The target is sporulation protein YabP from Clostridia.

Target sequence: MEEKTQTVTIEQQKKITMTSVESVDSFSTQQITLTVEGGRAVITGDALKIVNFSKTNGNFAAEGKISGLKYLGKRDKLAKRLFR

Starting antibody Fv, numbered sequentially along each chain: VH: DVQLQESGPSLVKPSQTLSLTCSVTGDSITNDIWSWIRKFPGNRLEYMGYVDNSGNTEYNPSLKSRISITRDTSKNQYYLDLNSVTTEDTATYYCANSMLDYWGQGTLVTVSA VL: DIVLTQSPATLSVTPGNSVSLSCRASQSVRPVLHWYQQKSHESPRLLIKFASDLESGIPSRFSGSGSGTDFTLSINSVETEDFGMYFCQQALMFPSTFGGGTKLEIK

Modelled complex:
């Protein structure tokens, strides 16, 4: 089975778990940016802590005050136009 | 690939403000969270603070009243200001992204009368 | 702040031998413990993220293990290019903190 399913669980706005996370790209106490299939995921909140991540299995968890989760597409890089 | 380069004075007098610039190439600074780290003589590293994608900052409490991190998105640069320096602020200063997988080359700043 | 204690402070080794470097945290920092190498006159270089995830472009002779408060960086068959300083860093709690470093030097 080649396709991966991502599951996201948010418990009491204090914990978020996600599967199929490819990497953690940046994080602070207020924002975590992840690479996922097809683009990026951005978690916003306060007092955020990453409590689980394994690149091997793609499991991710963070705790704190979760205020949002937003999916973004892949960034359209200016470099694509420079290679023509 | 992302590249970072620190610039600024190598010598600062006590009580003055240490001001450094980090120039970022290869990506927009609005796409990451950007940090300042310093390394003291004797190999002690200290995380100073960051500025995030939205311009919000968080500073090490040991520096909170003296430190300011700002950015200029039109120049793709971010900055460190450290006020009221003493000889204990002598260190090599690095800029880096939040995951610390991209670092500048470092700039030695000596605080001396 | 979370204190990271690295041991030994200096490790002398003949190239070809294997070594392990220790990092102990004053409280649990799992999983946000990273390892860096810094050679003379160079910037720190990320080796291992999240205790055990090898950074892209880092030779496979480097590996990381541990959890909770006890972490290990292992170098299998040390090469001459590996000599330098090694630091651990926790980024679970702000402010992020670093260990005092282990100097790996030629015997």
């Amino acid at each position: 089975m080649e396709e991966k399913t991502q599951t996201v669980t948010i418990e009491q706005q204090k914990k978020i778990t996600m599967t199929s996370v490819e990497s953690v790209d940046s994080f602070s106490t207020q924002q975590i940016t992840l690479t996922v299939e097809g683009g990026r995921a951005v978690i916003t909140g306060d007092a955020l802590k990453i409590v689980n991540f394994s690149k091997t299995n793609g499991n991710f968890a963070a705790e704190g005050k979760i205020s949002g989760l937003k999916y973004l597409g892949k960034r359209d890089k200016l470099a694509k136009r420079l290679f023509r | 690939d992302v590249q970072l380069q620190e610039s600024g004075p190598s010598l600062v007098k006590p009580s003055q403000t240490l001001s450094l610039t980090c120039s970022v190439t290869g990506d927009s600074i609005t796409n990451d969270i950007w940090s300042w780290i310093r390394k003291f003589p004797g190999n002690r590293l200290e995380y100073m603070g960051y500025v995030d994608n939205s311009g919000n900052t968080e500073y090490n409490p040991s520096l909170k009243s003296r430190i300011s991190i700002t950015r200029d998105t039109s120049k793709n640069q971010y900055y460190l200001d450290l006020n009221s320096v003493t000889t204990e602020d002598t260190a090599t200063y690095y800029c880096a992204n939040s995951m610390l997988d991209y670092w500048g080359q470092g700039t030695l700043v000596t605080v001396s009368a | 702040d979370i204190v990271l204690t690295q041991s030994p402070a200096t490790l002398s080794v003949t190239p070809g031998n294997s070594v392990s470097l220790s990092c102990r945290a004053s409280q649990s920092v799992r999983p946000v413990l990273h390892w860096y190498q810094q050679k003379s006159h160079e910037s720190p270089r990320l080796l291992i993220k999240f205790a055990s995830d090898l950074e892209s472009g880092i030779p496979s002779r480097f590996s990381g293990s541990g959890s909770g408060t006890d972490f290990t960086l292992s170098i299998n068959s040390v090469e001459t290019e590996d000599f330098g300083m090694y630091f651990c860093q926790q980024a679970l709690m702000f402010p992020s903190t670093f260990g005092g470093g282990t100097k790996l030097e030629i015997k």

All structures and binding outcomes here are computed predictions, and none comes from an experiment.

## Mutant 1: heavy-chain D32N

Heavy-chain D32, in CDR-H1, only grazes target D25 and S26. With the swap to asparagine, computed binding goes down, and no reliable pose emerges. Such light contact does not explain the loss, so the starting design remains the current lead.

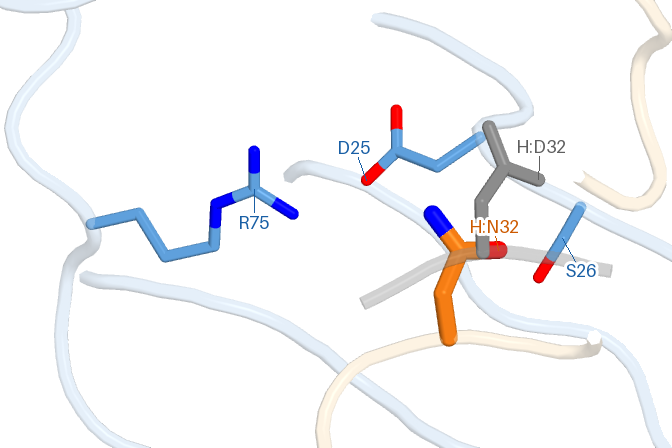
Heavy-chain D32N near target D25, S26 and R75, with the old side chain gray, the new one orange and target residues blue. In every panel, a dashed line is a polar contact in that particular model; a bond that most other predictions lack is treated as absent in the text.

## Mutant 2: light-chain F50L

Light-chain F50, in CDR-L2, rests against target V24, I50 and F53. Leucine here is predicted to impair binding, and the complex cannot be placed with confidence. This hydrophobic patch probably needs the broad ring, which a smaller, branched side chain cannot replace.

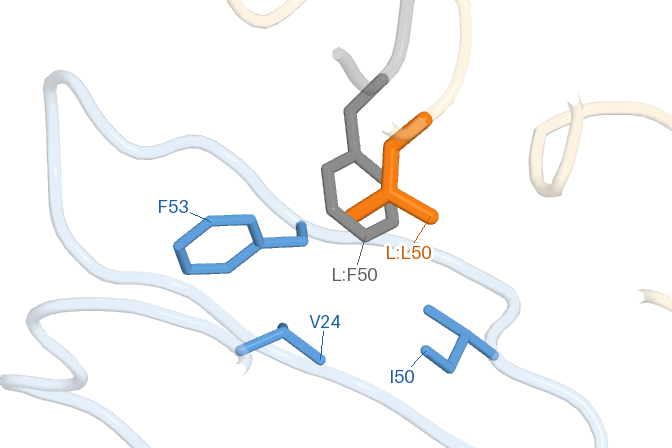
Light-chain F50L with target V24, I50 and F53.

## Mutant 3: light-chain L92Y

Light-chain L92, in CDR-L3, lies against target K49. Tyrosine sends computed binding sharply up, and this mutant becomes the current lead. Y92 reaches both K49 and V51 of the target, and the pose shifts. Heavy-chain E58 and M99 gain packing against target T29 and V24 respectively, while light-chain R30 takes over from P31 against target V51. The larger ring likely covers this strand better, though the rearrangement may also contribute.

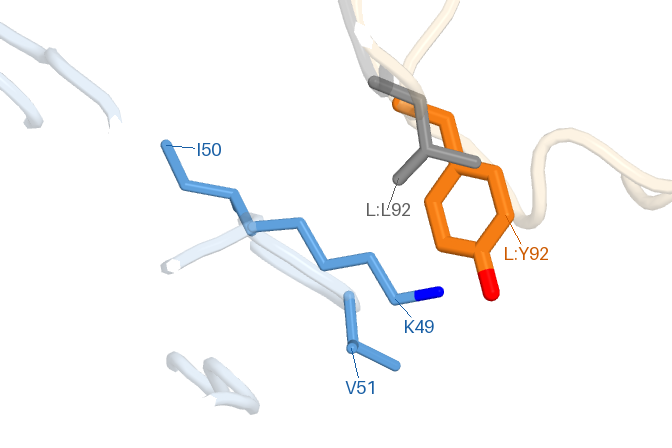
Light-chain L92Y with target K49, I50 and V51.

## Mutant 4: heavy-chain N53D

Heavy-chain N53, in CDR-H2, hydrogen-bonds to target Q31. Changing it to aspartate leaves computed binding about level. The bond survives, suggesting that either side chain can partner the glutamine. The swap is not kept.

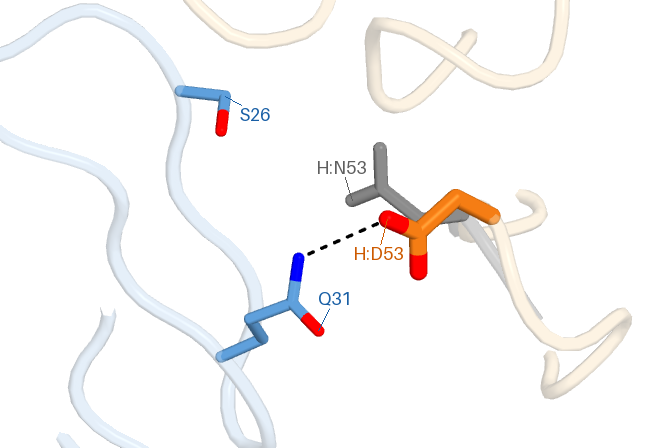
Heavy-chain N53D with target S26 and Q31.

## Mutant 5: light-chain P31N

Light-chain P31, in CDR-L1, sits against target N52. Asparagine makes little difference to computed binding and is not adopted. It keeps the packing and adds hydrogen bonds to target N52 and the F53 backbone. These may only repay the cost of taking polar groups out of water and losing proline's rigidity.

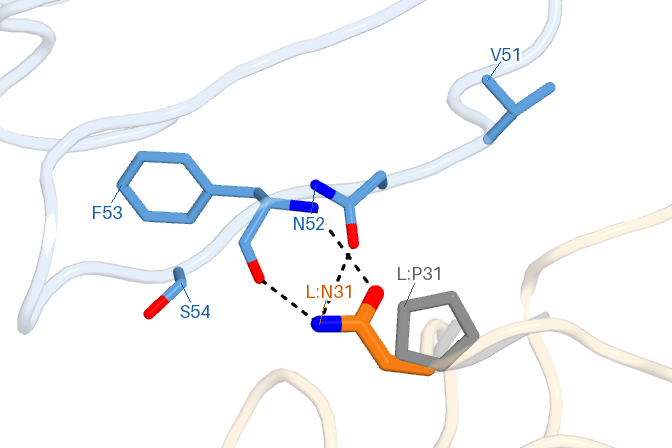
Light-chain P31N with target V51, N52, F53 and S54.

## Mutant 6: heavy-chain D27S, T30A and N56P

In heavy-chain CDR-H1, D27 currently leans on target R81, and T30 has no lasting contact. Heavy-chain N56, in CDR-H2, hydrogen-bonds to target Q30. Together the swaps are predicted to impair binding severely, leaving no dependable pose. Proline could both remove the bond and distort the loop, but its effect is not isolated.

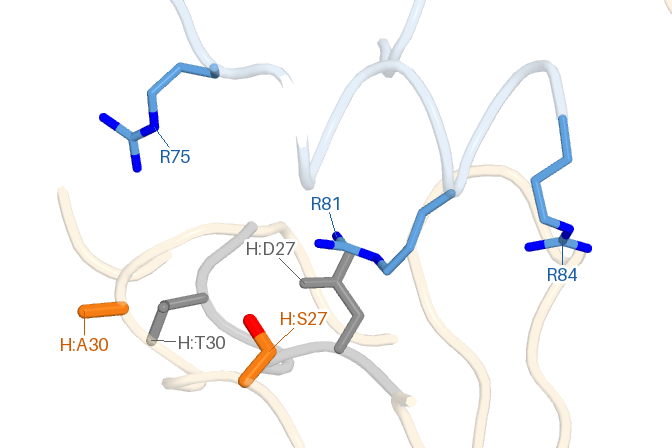
Heavy-chain D27S and T30A with target R75, R81 and R84.

## Mutant 7: heavy-chain I33T

Heavy-chain I33, in CDR-H1, contacts target F27 and S28. With threonine, computed binding goes up, giving a new current lead. T33 hydrogen-bonds to the target F27 backbone. Heavy-chain D52 now bonds to and packs against target S28, and heavy-chain N56 settles against target Q30. A small hydroxyl-bearing residue seems to suit the exposed backbone and let CDR-H2 approach.

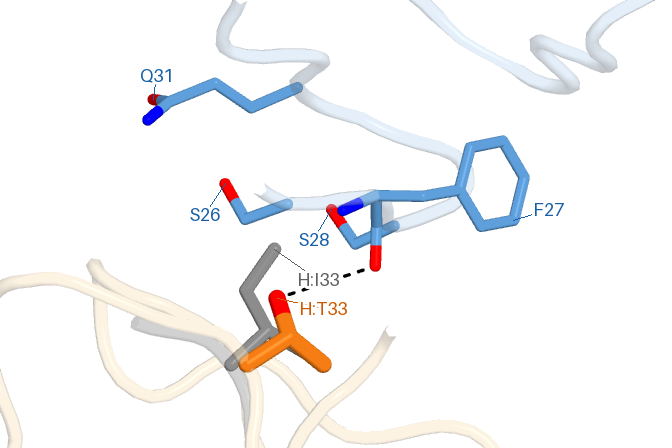
Heavy-chain I33T with target S26, F27, S28 and Q31.

## Mutant 8: heavy-chain G26D and Y50S, light-chain P31N

Heavy-chain G26, in CDR-H1, makes no stable contact. Heavy-chain Y50, in CDR-H2, lies against target S28 and hydrogen-bonds to target T29, including its backbone. Light-chain P31 touches target N52. Computed binding holds roughly steady, and the current lead stays.

Heavy-chain S50 loses the tyrosine's contacts, and D26 merely brushes target K77 and A79. Light-chain N31 repeats its earlier bonds, light-chain V32 gains target I50, and heavy-chain E58 picks up the target T29 backbone. Gains may be offsetting losses.

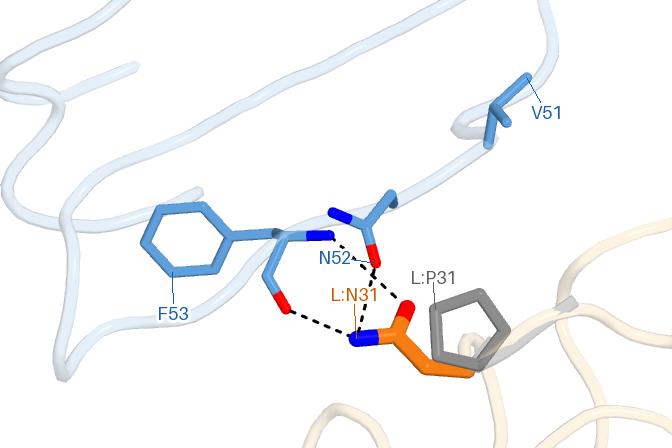
Light-chain P31N with target V51, N52 and F53.

## Mutant 9: heavy-chain D52K

Heavy-chain D52, in CDR-H2, hydrogen-bonds to target S28 and packs against it. Lysine drives computed binding far down, with no trustworthy pose. A long, positive side chain cannot accept that hydrogen bond and probably crowds the site.

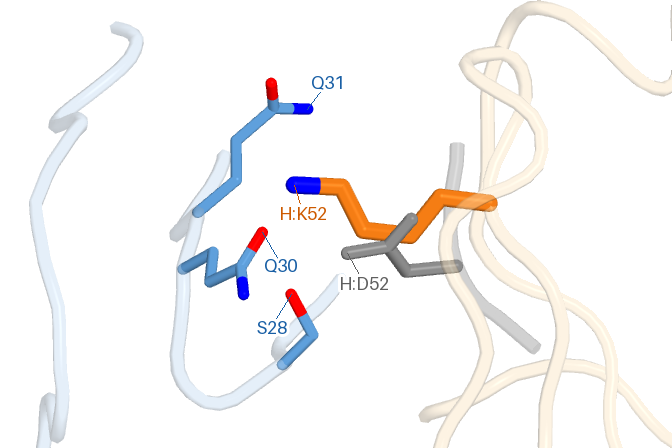
Heavy-chain D52K with target S28, Q30 and Q31.

## Mutant 10: light-chain V32A

Light-chain V32, in CDR-L1, touches target V51. Trimming it to alanine is predicted to impair binding greatly. A32 has no steady contact, and light-chain Y92 also loses target V51. New contacts from heavy-chain N31, S54 and S98 to target R75, Q31 and S26, respectively, do not compensate. Valine likely fills space that supports the neighboring packing.

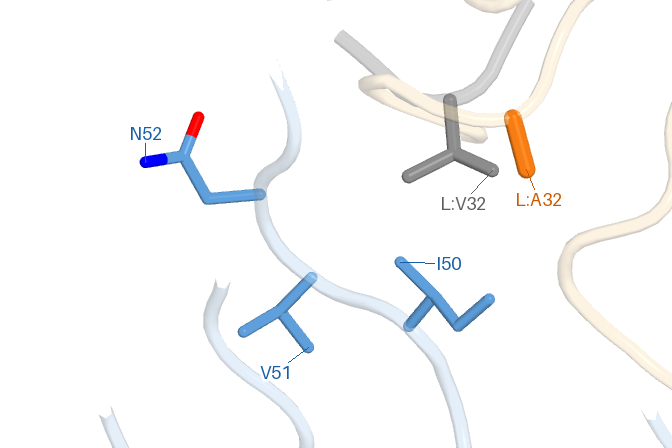
Light-chain V32A with target I50, V51 and N52.

## Mutant 11: light-chain R30Y, P31N and K49D

In light-chain CDR-L1, R30 contacts target V51 and P31 contacts target N52. Light-chain K49, in the framework, has no persistent partner. The combination is predicted to improve binding, and all three swaps enter the current lead.

Light-chain Y30 keeps the contact with target V51, N31 bonds to target N52 and the F53 backbone, and D49 stays unengaged. Light-chain V32 gains target I50, and the light-chain L54 backbone bonds to target K55. P31N alone was neutral earlier, so the ring or the reduced positive charge near target lysines may matter, but no single swap can take the credit.

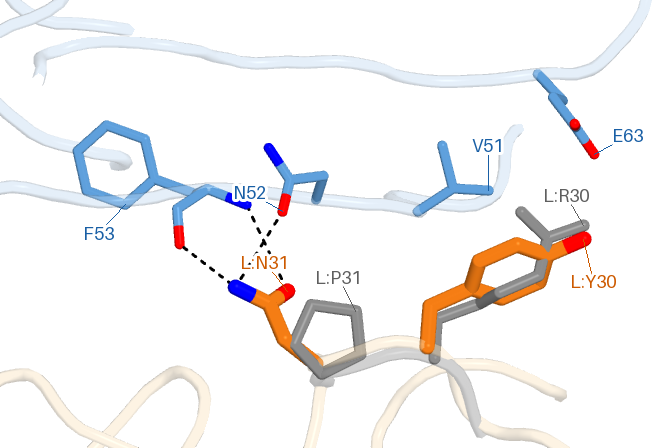
Light-chain P31N and R30Y with target V51, N52, F53 and E63.

## Mutant 12: heavy-chain M99L, light-chain N31P and Y92A

Heavy-chain M99, in CDR-H3, rests on target V24 and S26. Light-chain N31 bonds to target N52 and F53, and light-chain Y92 covers target K49 and V51. Computed binding goes down steeply, and the set is dropped.

Heavy-chain L99 touches target V24 and D25. Light-chain P31 packs against target V51 and N52 without hydrogen bonds, and A92 scarcely reaches target K49. Light-chain Y30 and V32 lose target V51, and the light-chain L54 bond disappears. Removing the ring at 92 is a plausible cause, given mutant 3, though the other swaps may share the blame.

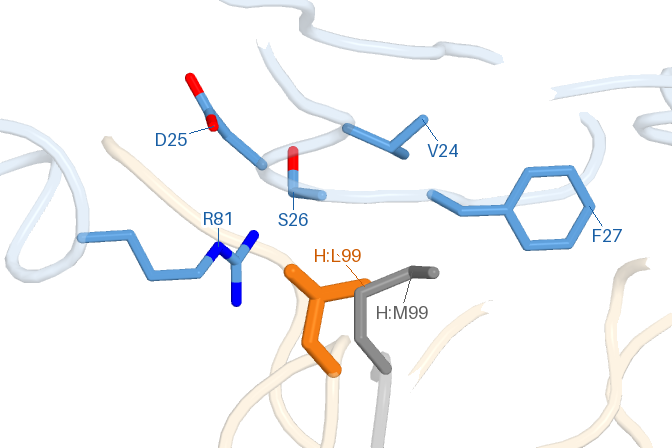
Heavy-chain M99L with target V24, D25, S26, F27 and R81.

## Mutant 13: light-chain F50L

In the current lead, light-chain F50 still covers target V24, I50 and F53. This time leucine is predicted to impair binding heavily, again without a credible pose. The gains elsewhere apparently do not relieve the need for this ring.

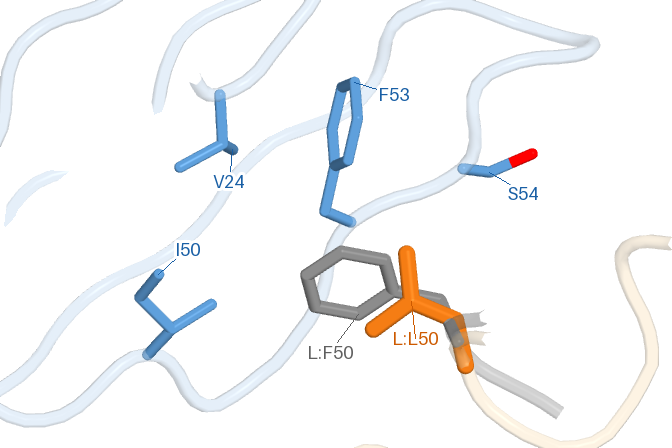
Light-chain F50L with target V24, I50, F53 and S54.

## Mutant 14: heavy-chain D27T and S98V, light-chain Y92F

Heavy-chain D27 now forms a salt bridge with target R75. Heavy-chain S98, in CDR-H3, touches target F27 and bonds to its backbone, while light-chain Y92 spans target K49 and V51. Computed binding is essentially unchanged, so the swaps are left out.

Heavy-chain T27 loses the bridge, V98 packs against target S26 and F27, and light-chain F92 retains only target K49. Heavy-chain D32 and the T33 backbone gain bonds to target S26, while heavy-chain Y50 loses one to target T29. The ring at 92 may matter more than its hydroxyl, although compensation is possible.

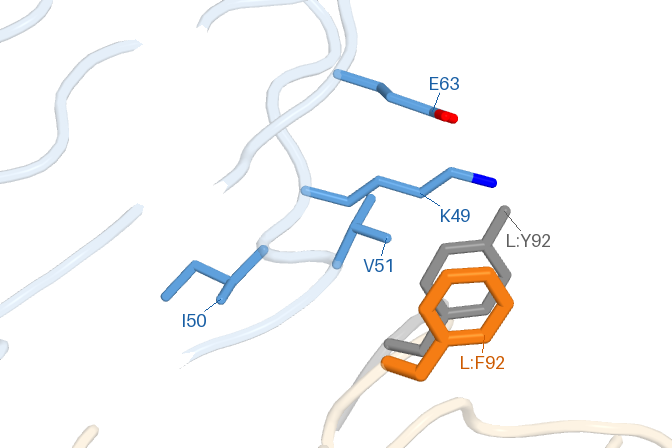
Light-chain Y92F with target K49, I50, V51 and E63.

## Mutant 15: heavy-chain D27Y and D32P, light-chain F50P

Heavy-chain D27 pairs with target R75, heavy-chain D32 touches target S26, and light-chain F50 sits on target V24, I50 and F53. Computed binding goes a long way down, and no convincing pose forms. Both prolines replace residues that were sensitive to milder swaps, so either could be responsible, and the tyrosine cannot be judged separately.

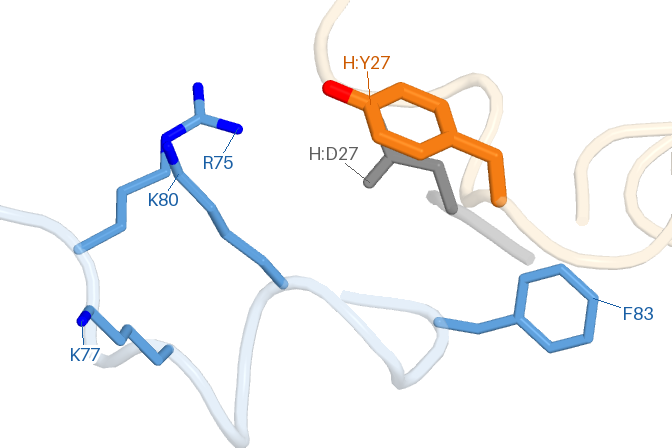
Heavy-chain D27Y with target R75, K77, K80 and F83.

## Mutant 16: heavy-chain D27Q, T33M and N56T

On the heavy chain, D27 pairs with target R75, T33 bonds to the target F27 backbone, and N56 bonds to and packs against target Q30. These swaps are predicted to impair binding by a wide margin.

Heavy-chain Q27 has no regular contact, and T56 hardly meets target Q30. Heavy-chain M33 lies against target F27, S28 and Q31 without the backbone bond, and heavy-chain D52 loses target S28. This resembles mutant 7 in reverse, hinting that bulk at 33 displaces CDR-H2, though the swaps are not separated.

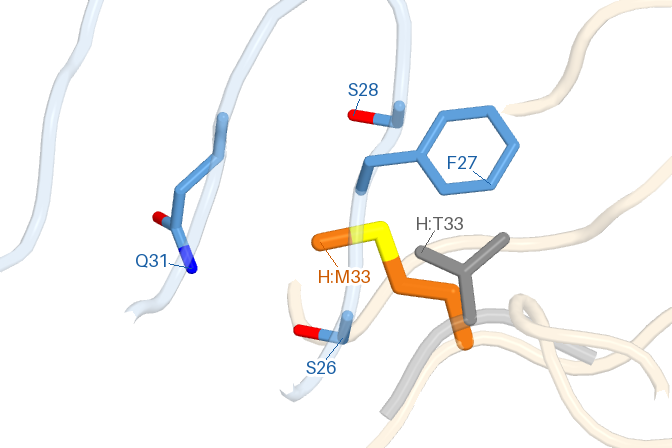
Heavy-chain T33M with target S26, F27, S28 and Q31.

## Mutant 17: light-chain L54D

Light-chain L54, in CDR-L2, hydrogen-bonds to target K55 through its backbone. With aspartate, computed binding barely moves, and the current lead is retained. D54 only skims target K55 and forms no salt bridge, so the original bond seems to contribute little.

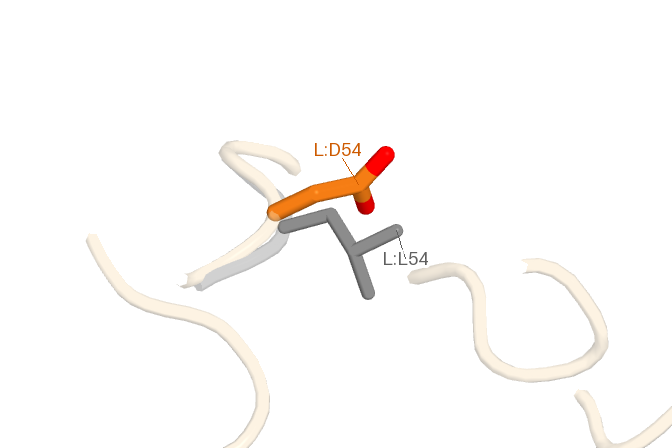
Light-chain L54D, with no target residue near enough to be drawn.

## Mutant 18: heavy-chain D27A

Heavy-chain D27 holds its salt bridge to target R75. Alanine leaves computed binding much the same and is not carried forward. A27 makes no lasting contact, so the bridge appears dispensable, perhaps because water competes for it. The losses in mutants 6, 15 and 16 therefore probably do not stem from removing this aspartate alone.

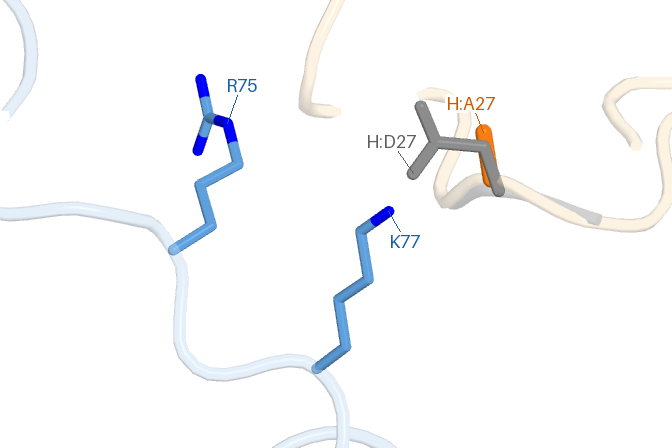
Heavy-chain D27A with target R75 and K77.

## The resulting design

The best design overall is mutant 11, carrying heavy-chain I33T and light-chain R30Y, P31N, K49D and L92Y. Its predicted binding is far above that of the start, and its interface is modelled with confidence.

Final sequence: VH: DVQLQESGPSLVKPSQTLSLTCSVTGDSITNDTWSWIRKFPGNRLEYMGYVDNSGNTEYNPSLKSRISITRDTSKNQYYLDLNSVTTEDTATYYCANSMLDYWGQGTLVTVSA VL: DIVLTQSPATLSVTPGNSVSLSCRASQSVYNVLHWYQQKSHESPRLLIDFASDLESGIPSRFSGSGSGTDFTLSINSVETEDFGMYFCQQAYMFPSTFGGGTKLEIK

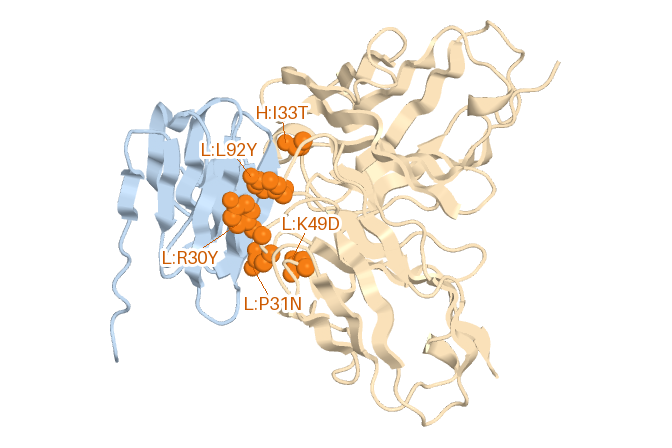
The whole final complex, with the target pale blue, the binder pale orange and side chains that differ from the start as orange spheres.

## What the target wants

Against target V24 and the K49 to F53 stretch, the predictions favor substantial hydrophobic side chains on the light chain: phenylalanine at 50, valine at 32 and an aromatic ring at 92. Light-chain Y30, N31 and D49 are favored as a set.

Along target F27 to Q30, they favor compact hydrogen-bonding residues on the heavy chain, especially T33 against the backbone and D52 against target S28. Keeping heavy-chain D32 is also favored, as is N56 on weaker evidence. Heavy-chain 27 and 53 and light-chain 54 tolerate some change, and extra polar contacts alone do not ensure a predicted gain.

The predictions argue against shrinking light-chain 32 or 50, putting lysine at heavy-chain 52, or placing a bulky hydrophobic residue at heavy-chain 33. Prolines at heavy-chain 32 and 56 or light-chain 50 also look risky, although they appear only in combined swaps.